The starting design was a 68-residue minibinder set against a serine aminopeptidase S33 domain-containing protein from Dothideomycetes. All structures and outcomes here are a model's predictions, plausible but untested by experiment.

Target sequence: MHRSGHLWRGAARSKSTSEALTLEGLAEDVIGVMDNLNIGKAVITGHSIGGPMACTIAAVHPDRVAGIVCIGPVYPPQVKPEFFTKRIETVMKDGMEPLANAIPTSATNAKSTALQRAIIRELILNQDPKSYASHCQVIVDALEPDLTSINLPALILAGAEDMSAPLEGYQAIHDNLGSSKKELKVMDGVGHWHCIEAGDRVGKEIAAFVQAL

Starting binder: MSLLLFFRRFFSRAREREERVRVRGRTIRVRILDVDDDDDELVASLPWVDDDGDRLFSLDLVVIAVNR

Predicted complex (target, then binder):
């Protein structure tokens, strides 16, 4: 039967050759979900590519966004496409296991626990390779959000040991945000799996941000 | 997708439900955490699926309603 048939079907209906999944299209999908659920205004919280996603939503639909929280955000101008195209090749050839073997150690802080790494491994193994490849492609194709046009409150939670979303990127996001109320908080000893490595701190920071709106 | 796991633990008393939402020709599965009397509603984990329900894409994003 045909896994590939499922992909072409979705793409064909959306005029796929010119309408691949993009941050901008996905931003409109998020707004559509908010409309369906009768959510007029929200805080948008995103991890990794979810950070630029939150920024894109805020830039295009500022009337729908009360604030943004970016956790370990990718910064599109600093993306190195070959890194992600190699990951696409890996998962399409070998499935998720090579990433599940490598990422739990390489992407977390130097003192990550065996339990943390086991959880991350299971999260990676539960991802569909084609879905993961699509995720990588969205990152490669991502355009820089119009950060200077964003005037709403913003919080960036960064990991000091995050090699996937490093200092130069999240600093640039913070500096370019047009917001009068913006904060960058760098968490010592935290890698790219912030919510697993430092979940208590992440939770407290998000709660405080929301309550201060 | 670590953000959803985190919010489930942080809002462990919230009632959790799933809805399928049709948006712009796509089906999106939304996981909703109803935070009781606070009138807050969390939408987490937005997997885009095809017509057969297979996952096409998933995003680590949480929408925290502050105005209904």
């Amino acid at each position: 039967m045909h896994r590939s048939g499922h992909l072409w079907r979705g793409a064909a209906r959306s005029k796929s050759t010119s309408e691949a999944l993009t941050l901008e299209g996905l931003a409109e999908d998020v707004i559509g979900v908010m409309d369906n659920l009768n959510i007029g205004k929200a805080v948008i919280t995103g991890h990794s590519i979810g950070g630029p996603m939150a920024c894109t939503i805020a830039a295009v639909h500022p009337d729908r966004v009360a604030g943004i929280v970016c956790i370990g955000p990718v910064y599109p101008p600093q993306v190195k496409p070959e890194f992600f195209t190699k990951r696409i090749e890996t998962v399409m050839k070998d499935g998720m296991e090579p990433l599940a073997n490598a990422i739990p150690t390489s992407a977390t802080n130097a003192k990550s626990t065996a339990l943390q790494r086991a959880i991350i491994r299971e999260l990676i193994l539960n991802q569909d390779p084609k879905s993961y490849a699509s995720h990588c492609q969205v990152i490669v194709d991502a355009l820089e959000p119009d950060l200077t046009s964003i005037n709403l409150p913003a919080l960036i939670l960064a990991g000091a040991e995050d090699m996937s979303a490093p200092l130069e990127g999240y600093q640039a996001i913070h500096d370019n945000l047009g917001s009068s109320k913006k904060e960058l908080k760098v968490m010592d000893g935290v890698g790219h799996w912030h919510c697993i490595e430092a979940g208590d701190r992440v939770g407290k920071e998000i709660a405080a941000f929301v309550q201060a709106l | 997708m670590s953000l959803l796991l985190f919010f489930r633990r942080f809002f462990s008393r919230a009632r959790e439900r799933e809805e399928r939402v049709r948006v712009r020709g796509r089906t999106i599965r939304v996981r909703i955490l109803d935070v009781d009397d606070d009138d807050d509603e969390l939408v987490a984990s937005l997997p885009w699926v095809d017509d057969d329900g297979d996952r096409l894409f998933s995003l680590d994003l949480v929408v925290i309603a502050v105005n209904r």

The binder's helix lay against the target around C195 to I206, while its first three strands covered the target helix carrying D29, V33 and L37. Strand 4 met target S134 and H135. Strand 5 and its flanking loops ran alongside a target strand, making backbone hydrogen bonds to target K41, V43, T45 and H47.

Each mutant was compared with its parent, the best design up to that point. A mutation was carried forward only if it ranked better.

## Mutant 1: N67E

Binder N67, in the loop after strand 5, only grazed target K41. With glutamate there, predicted affinity was essentially unchanged. E67 formed no lasting salt bridge to the lysine, although elsewhere binder R55 settled against target D128.

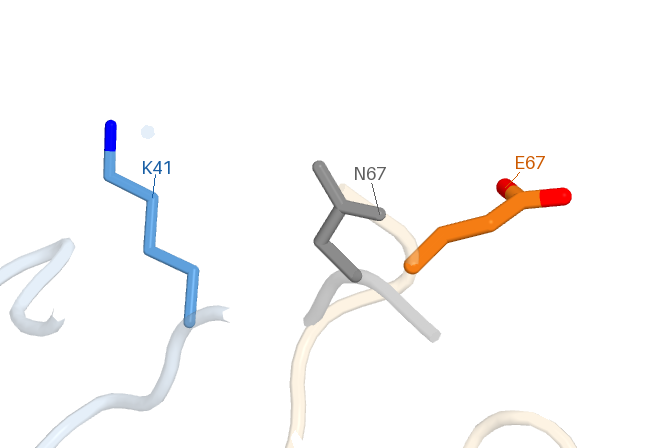
N67E beside target K41, with the old side chain in gray, the new one in orange and the target in blue. In every panel, a dashed line is a polar contact in that particular model; the text counts only contacts that most of the models share.

## Mutant 2: V21H

In strand 1, binder V21 rested on target V33 and N36. The histidine mutant ranked level with the parent. The binder shifted, and H21 hydrogen-bonded to N36 and exchanged V33 for target L37, while binder R26 bonded to the backbone of target E19. These gains may have merely offset the lost packing.

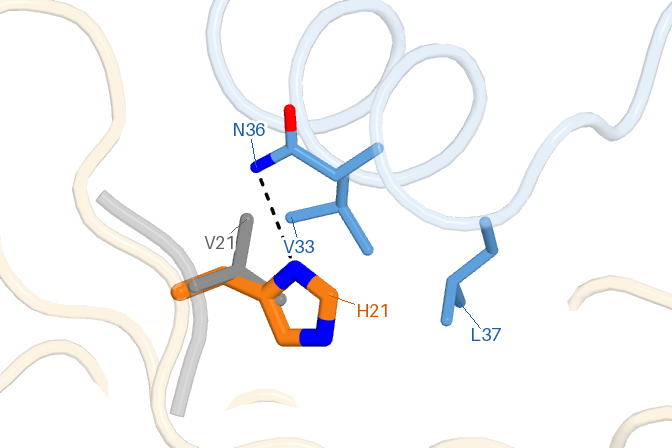
V21H with target V33, N36 and L37.

## Mutant 3: R55N

The binder's loop residue R55 brushed target D128 and S131. Substituting asparagine left predicted affinity about where it was. N55 made the same faint contacts, suggesting that the positive charge had contributed little.

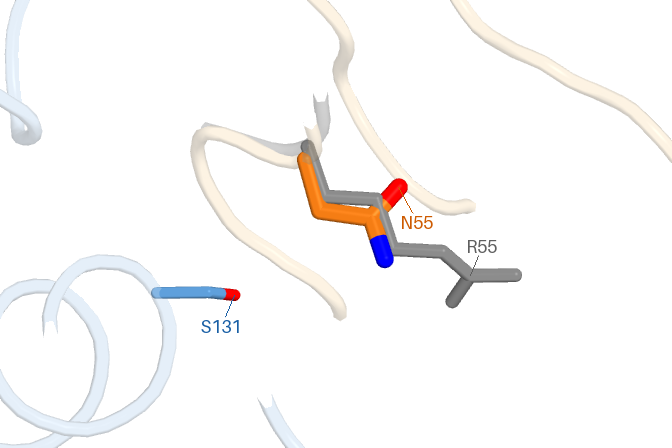
R55N near target S131.

## Mutant 4: R13G

Binder R13, in the loop after the helix, had no stable contact with the target. Cutting it back to glycine made no real difference to the ranking. G13 made no contact either, and the loop apparently tolerated the extra flexibility.

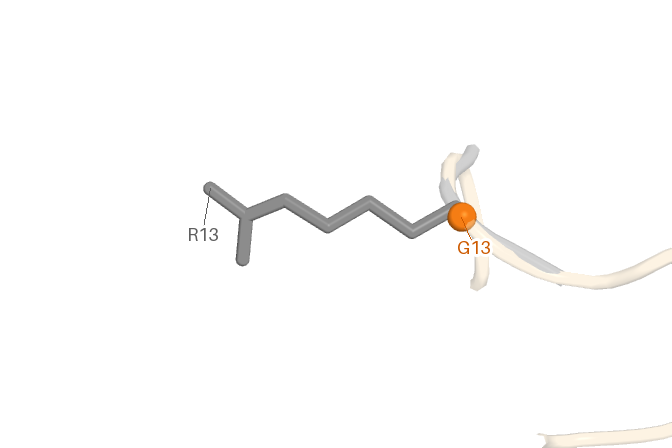
R13G, with no target residue near enough to show.

## Mutant 5: E41L

On strand 3, binder E41 just reached target L37. Leucine was predicted neither to stabilize nor to destabilize the complex. Two leucines can pack well together, but L41 found no steady partner, which probably explains the lack of gain.

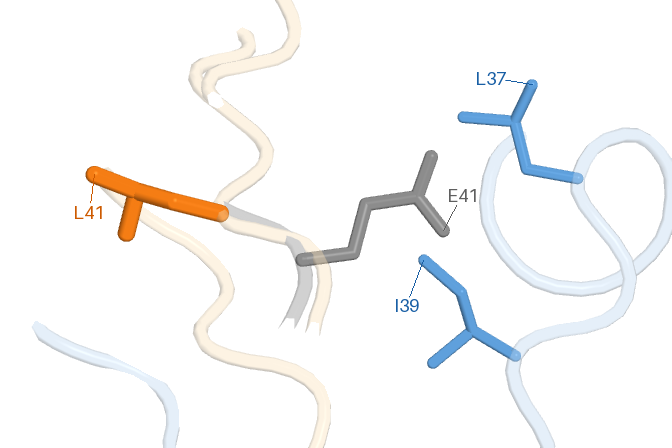
E41L with target L37 and I39.

## Mutant 6: D51E

Binder D51 sat in a loop without a persistent target contact. When it was lengthened to glutamate, predicted affinity held steady. The extra methylene preserved the charge and brought no new interaction.

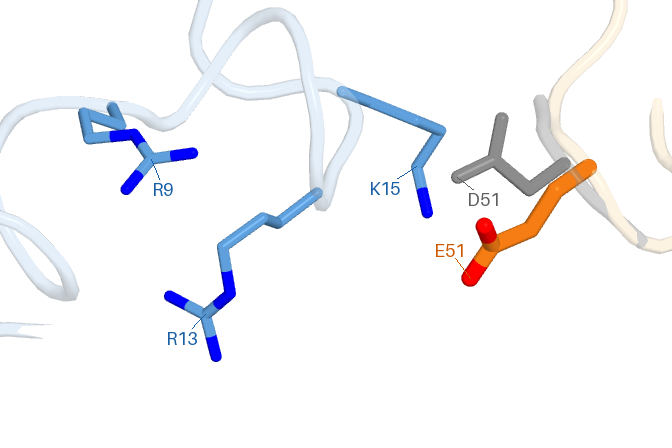
D51E with target R9, R13 and K15.

## Mutant 7: F57M

Binder F57, on strand 4, nestled among target L21, L26, S134, H135 and V138. The methionine version ranked about the same as the parent. M57 touched the same residues, so this pocket seemed to accept a flexible hydrophobic chain as readily as an aromatic ring.

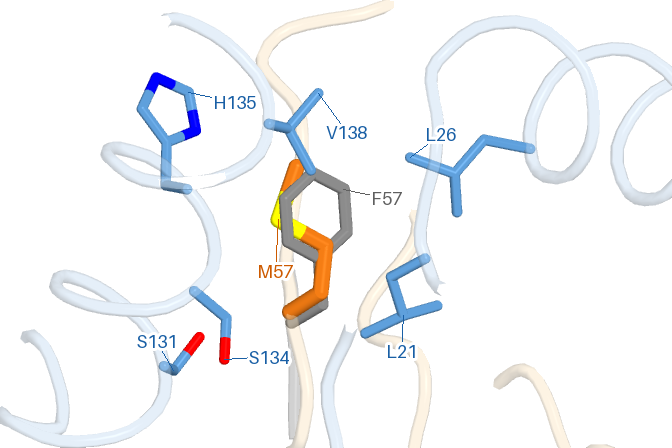
F57M among target L21, L26, S131, S134, H135 and V138.

## Mutant 8: V63D

In the middle of strand 5, binder V63 packed against target M34 and I44. With aspartate in its place, predicted affinity fell.

D63 made a backbone hydrogen bond with target T45 but lost the valine's packing, and the binder shifted. Binder W48 lost its hydrogen bond to target D29, and the helix lost contact with target W193 and G46. New contacts with target I206 and Q127 evidently did not compensate. The likely cause was placing a carboxylate against nonpolar side chains, where it would shed water without gaining a polar partner. Valine was retained.

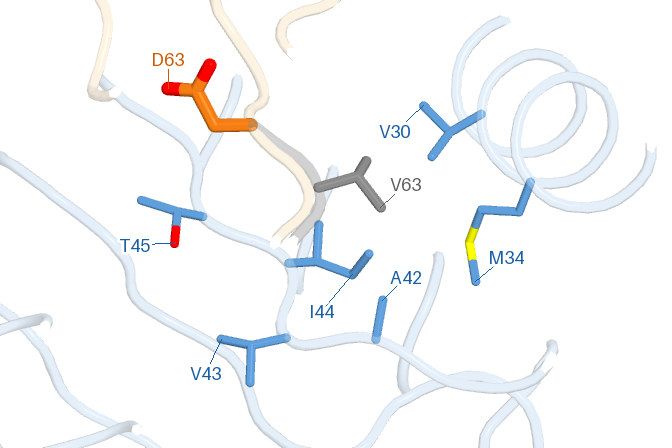
V63D with target V30, M34, A42, V43, I44 and T45.

## Mutant 9: F6L

F6, in the binder's helix, lay against target C195, G199, V202 and G203. Replacing it with leucine increased predicted affinity, and this mutant became the parent.

L6 kept these contacts except for G203. Elsewhere, binder L5 met target L123, binder L46 met target V30, and binder D60 added a hydrogen bond to target H47, while binder S2 left target W193. The smaller side chain may have let the binder settle more comfortably, so the benefit could have arisen away from the mutation itself.

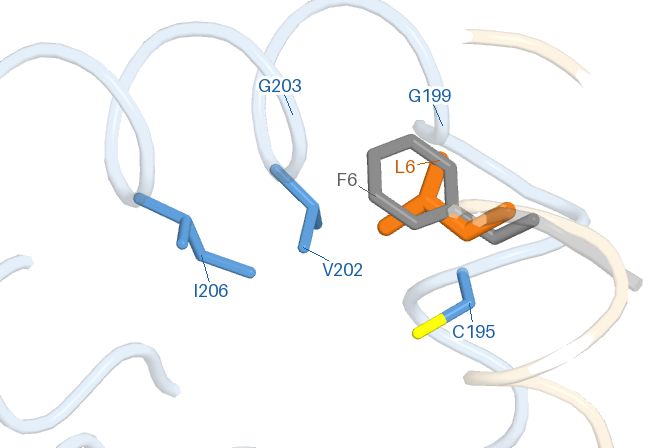
F6L facing target C195, G199, V202, G203 and I206.

## Mutant 10: D60L

Binder D60, in the loop between strands 4 and 5, lay against target H47 and held it through a backbone hydrogen bond as well as the newly acquired one. Leucine here was predicted to destabilize the complex, so aspartate stayed.

L60 only skimmed target T45, G46 and H47. The binder moved, losing the bonds to H47 along with those from binder W48 to target D29 and binder S58 to target H135, though binder M1 reached target L123. Aspartate probably both engaged the histidine and shaped the loop. A side-chain change can thus cost backbone bonds too.

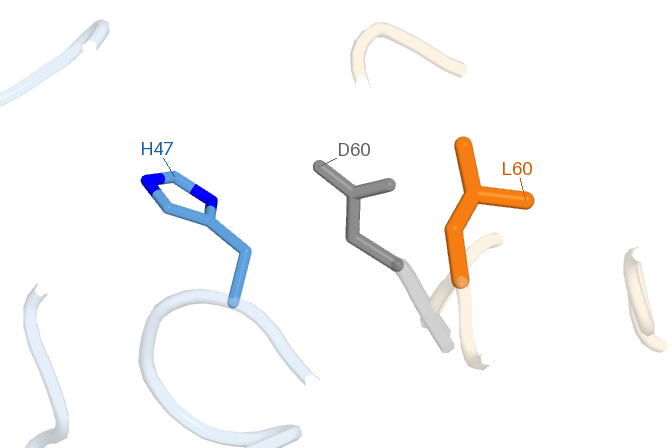
D60L beside target H47.

## Mutant 11: P47T

Binder P47, in strand 3, made no consistent contact with the target. On mutation to threonine, predicted affinity rose, giving a new parent with both F6L and P47T.

T47 had no steady target partner either, and packing was lost between binder S2 and target I196 and between binder L46 and target V30. The contacts therefore do not explain the gain. One possibility is a better-formed strand, since proline lacks a backbone NH and disrupts sheets, whereas β-branched threonine suits them.

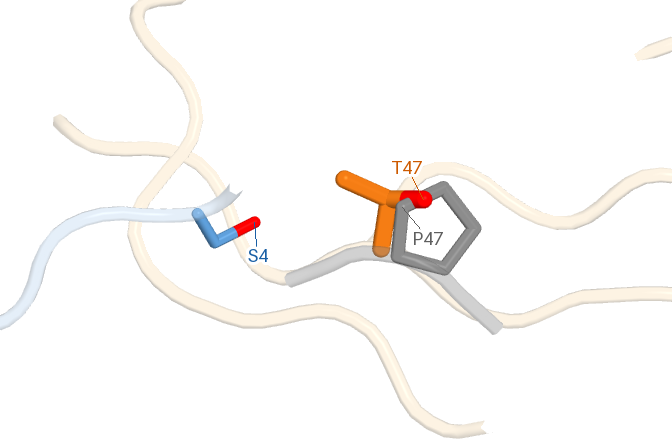
P47T near target S4.

## Mutant 12: M1E

The binder's first residue, M1, lightly touched target L123. Changing it to glutamate scarcely moved the ranking. E1 had no stable contact, implying that the methionine's touch had been dispensable.

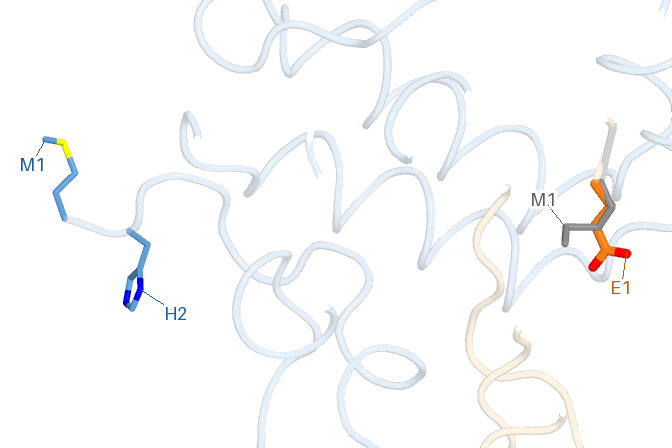
Binder mutation M1E with the target's own M1 and H2.

## Mutant 13: F10R

F10, on the binder's helix, leaned on target D200 and G203. Arginine gave much the same predicted affinity. R10 kept the G203 contact but formed no salt bridge with D200, so a nearby opposite charge was not enough to secure a pairing.

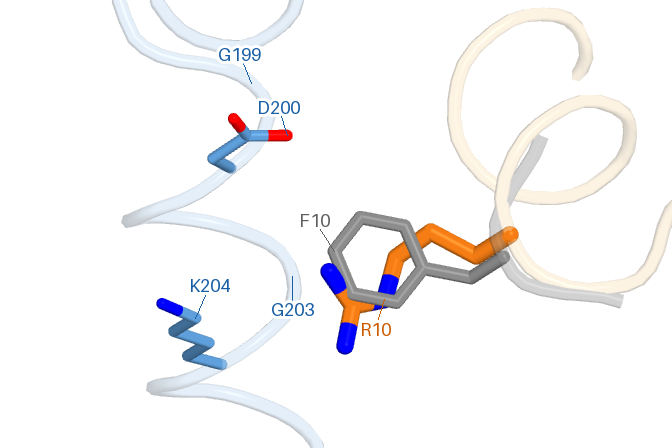
F10R with target G199, D200, G203 and K204.

## Mutant 14: F10Y

The same binder phenylalanine, still against target D200 and G203, was next changed to tyrosine. This mutant ranked alongside the parent. Y10 only grazed target G203 and A207, while binder W48 picked up target V30. Together with the arginine result, this suggested that the phenylalanine's packing mattered little.

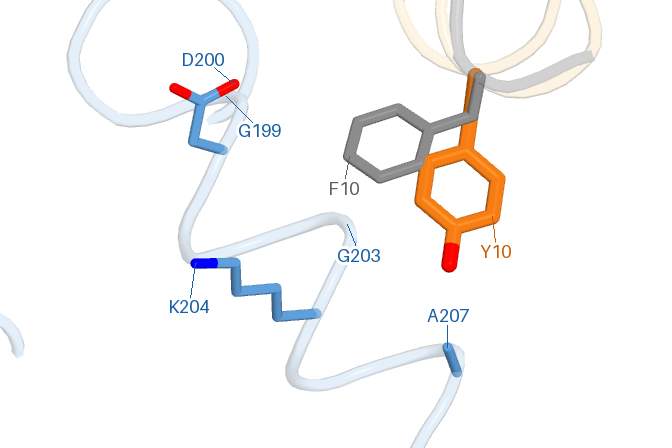
F10Y with target G199, D200, G203, K204 and A207.

## Mutant 15: E19W

Binder E19, on strand 1, made glancing contact with target L37. Tryptophan brought no appreciable change in predicted affinity. Despite its size, W19 found no steady hold, perhaps because this position lay at the edge of the interface.

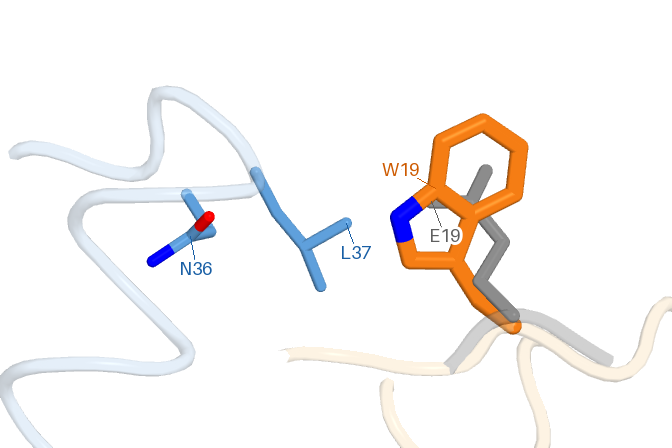
E19W near target N36 and L37.

## The final design and what the target favors

The best design carried F6L and P47T. It ranked far better than the start, and its interface was predicted with confidence.

Final binder: MSLLLLFRRFFSRAREREERVRVRGRTIRVRILDVDDDDDELVASLTWVDDDGDRLFSLDLVVIAVNR

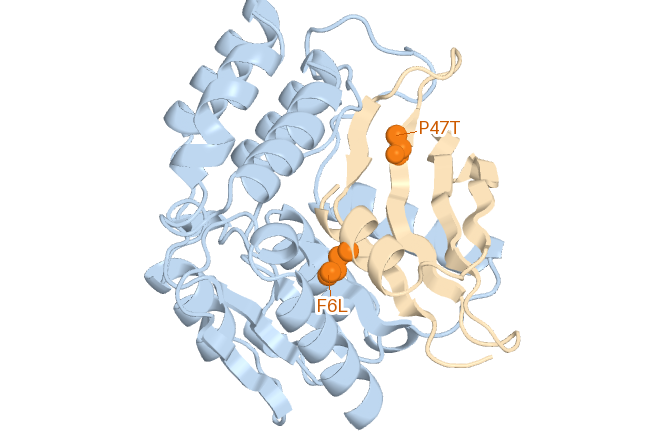
The final complex, with the target in pale blue, the binder in pale orange and the side chains introduced by F6L and P47T as orange spheres.

The predictions favor a binder that pairs its backbone with the target from K41 to H47 and covers the neighboring nonpolar surface. Binder L61 packed against target V30, I44 and M53, and binder V63 against target M34 and I44. Aspartate was preferred to leucine at binder position 60, where it hydrogen-bonded to target H47. At position 57, either phenylalanine or methionine filled the pocket around target L26 and V138.

On the target helix, binder V21, V23, I28 and V30 covered V33, while binder R24, R26 and W48 gave D29 polar partners. Of these binder positions, only 21 was varied. Leucine was favored over phenylalanine at binder position 6, against target C195 and V202, and threonine over proline at position 47 in strand 3.

Changing charge or bulk at loosely engaged positions brought no predicted benefit. The changes to avoid, according to the predictions, are a carboxylate at binder position 63 and a nonpolar replacement that breaks the hydrogen bonds at position 60.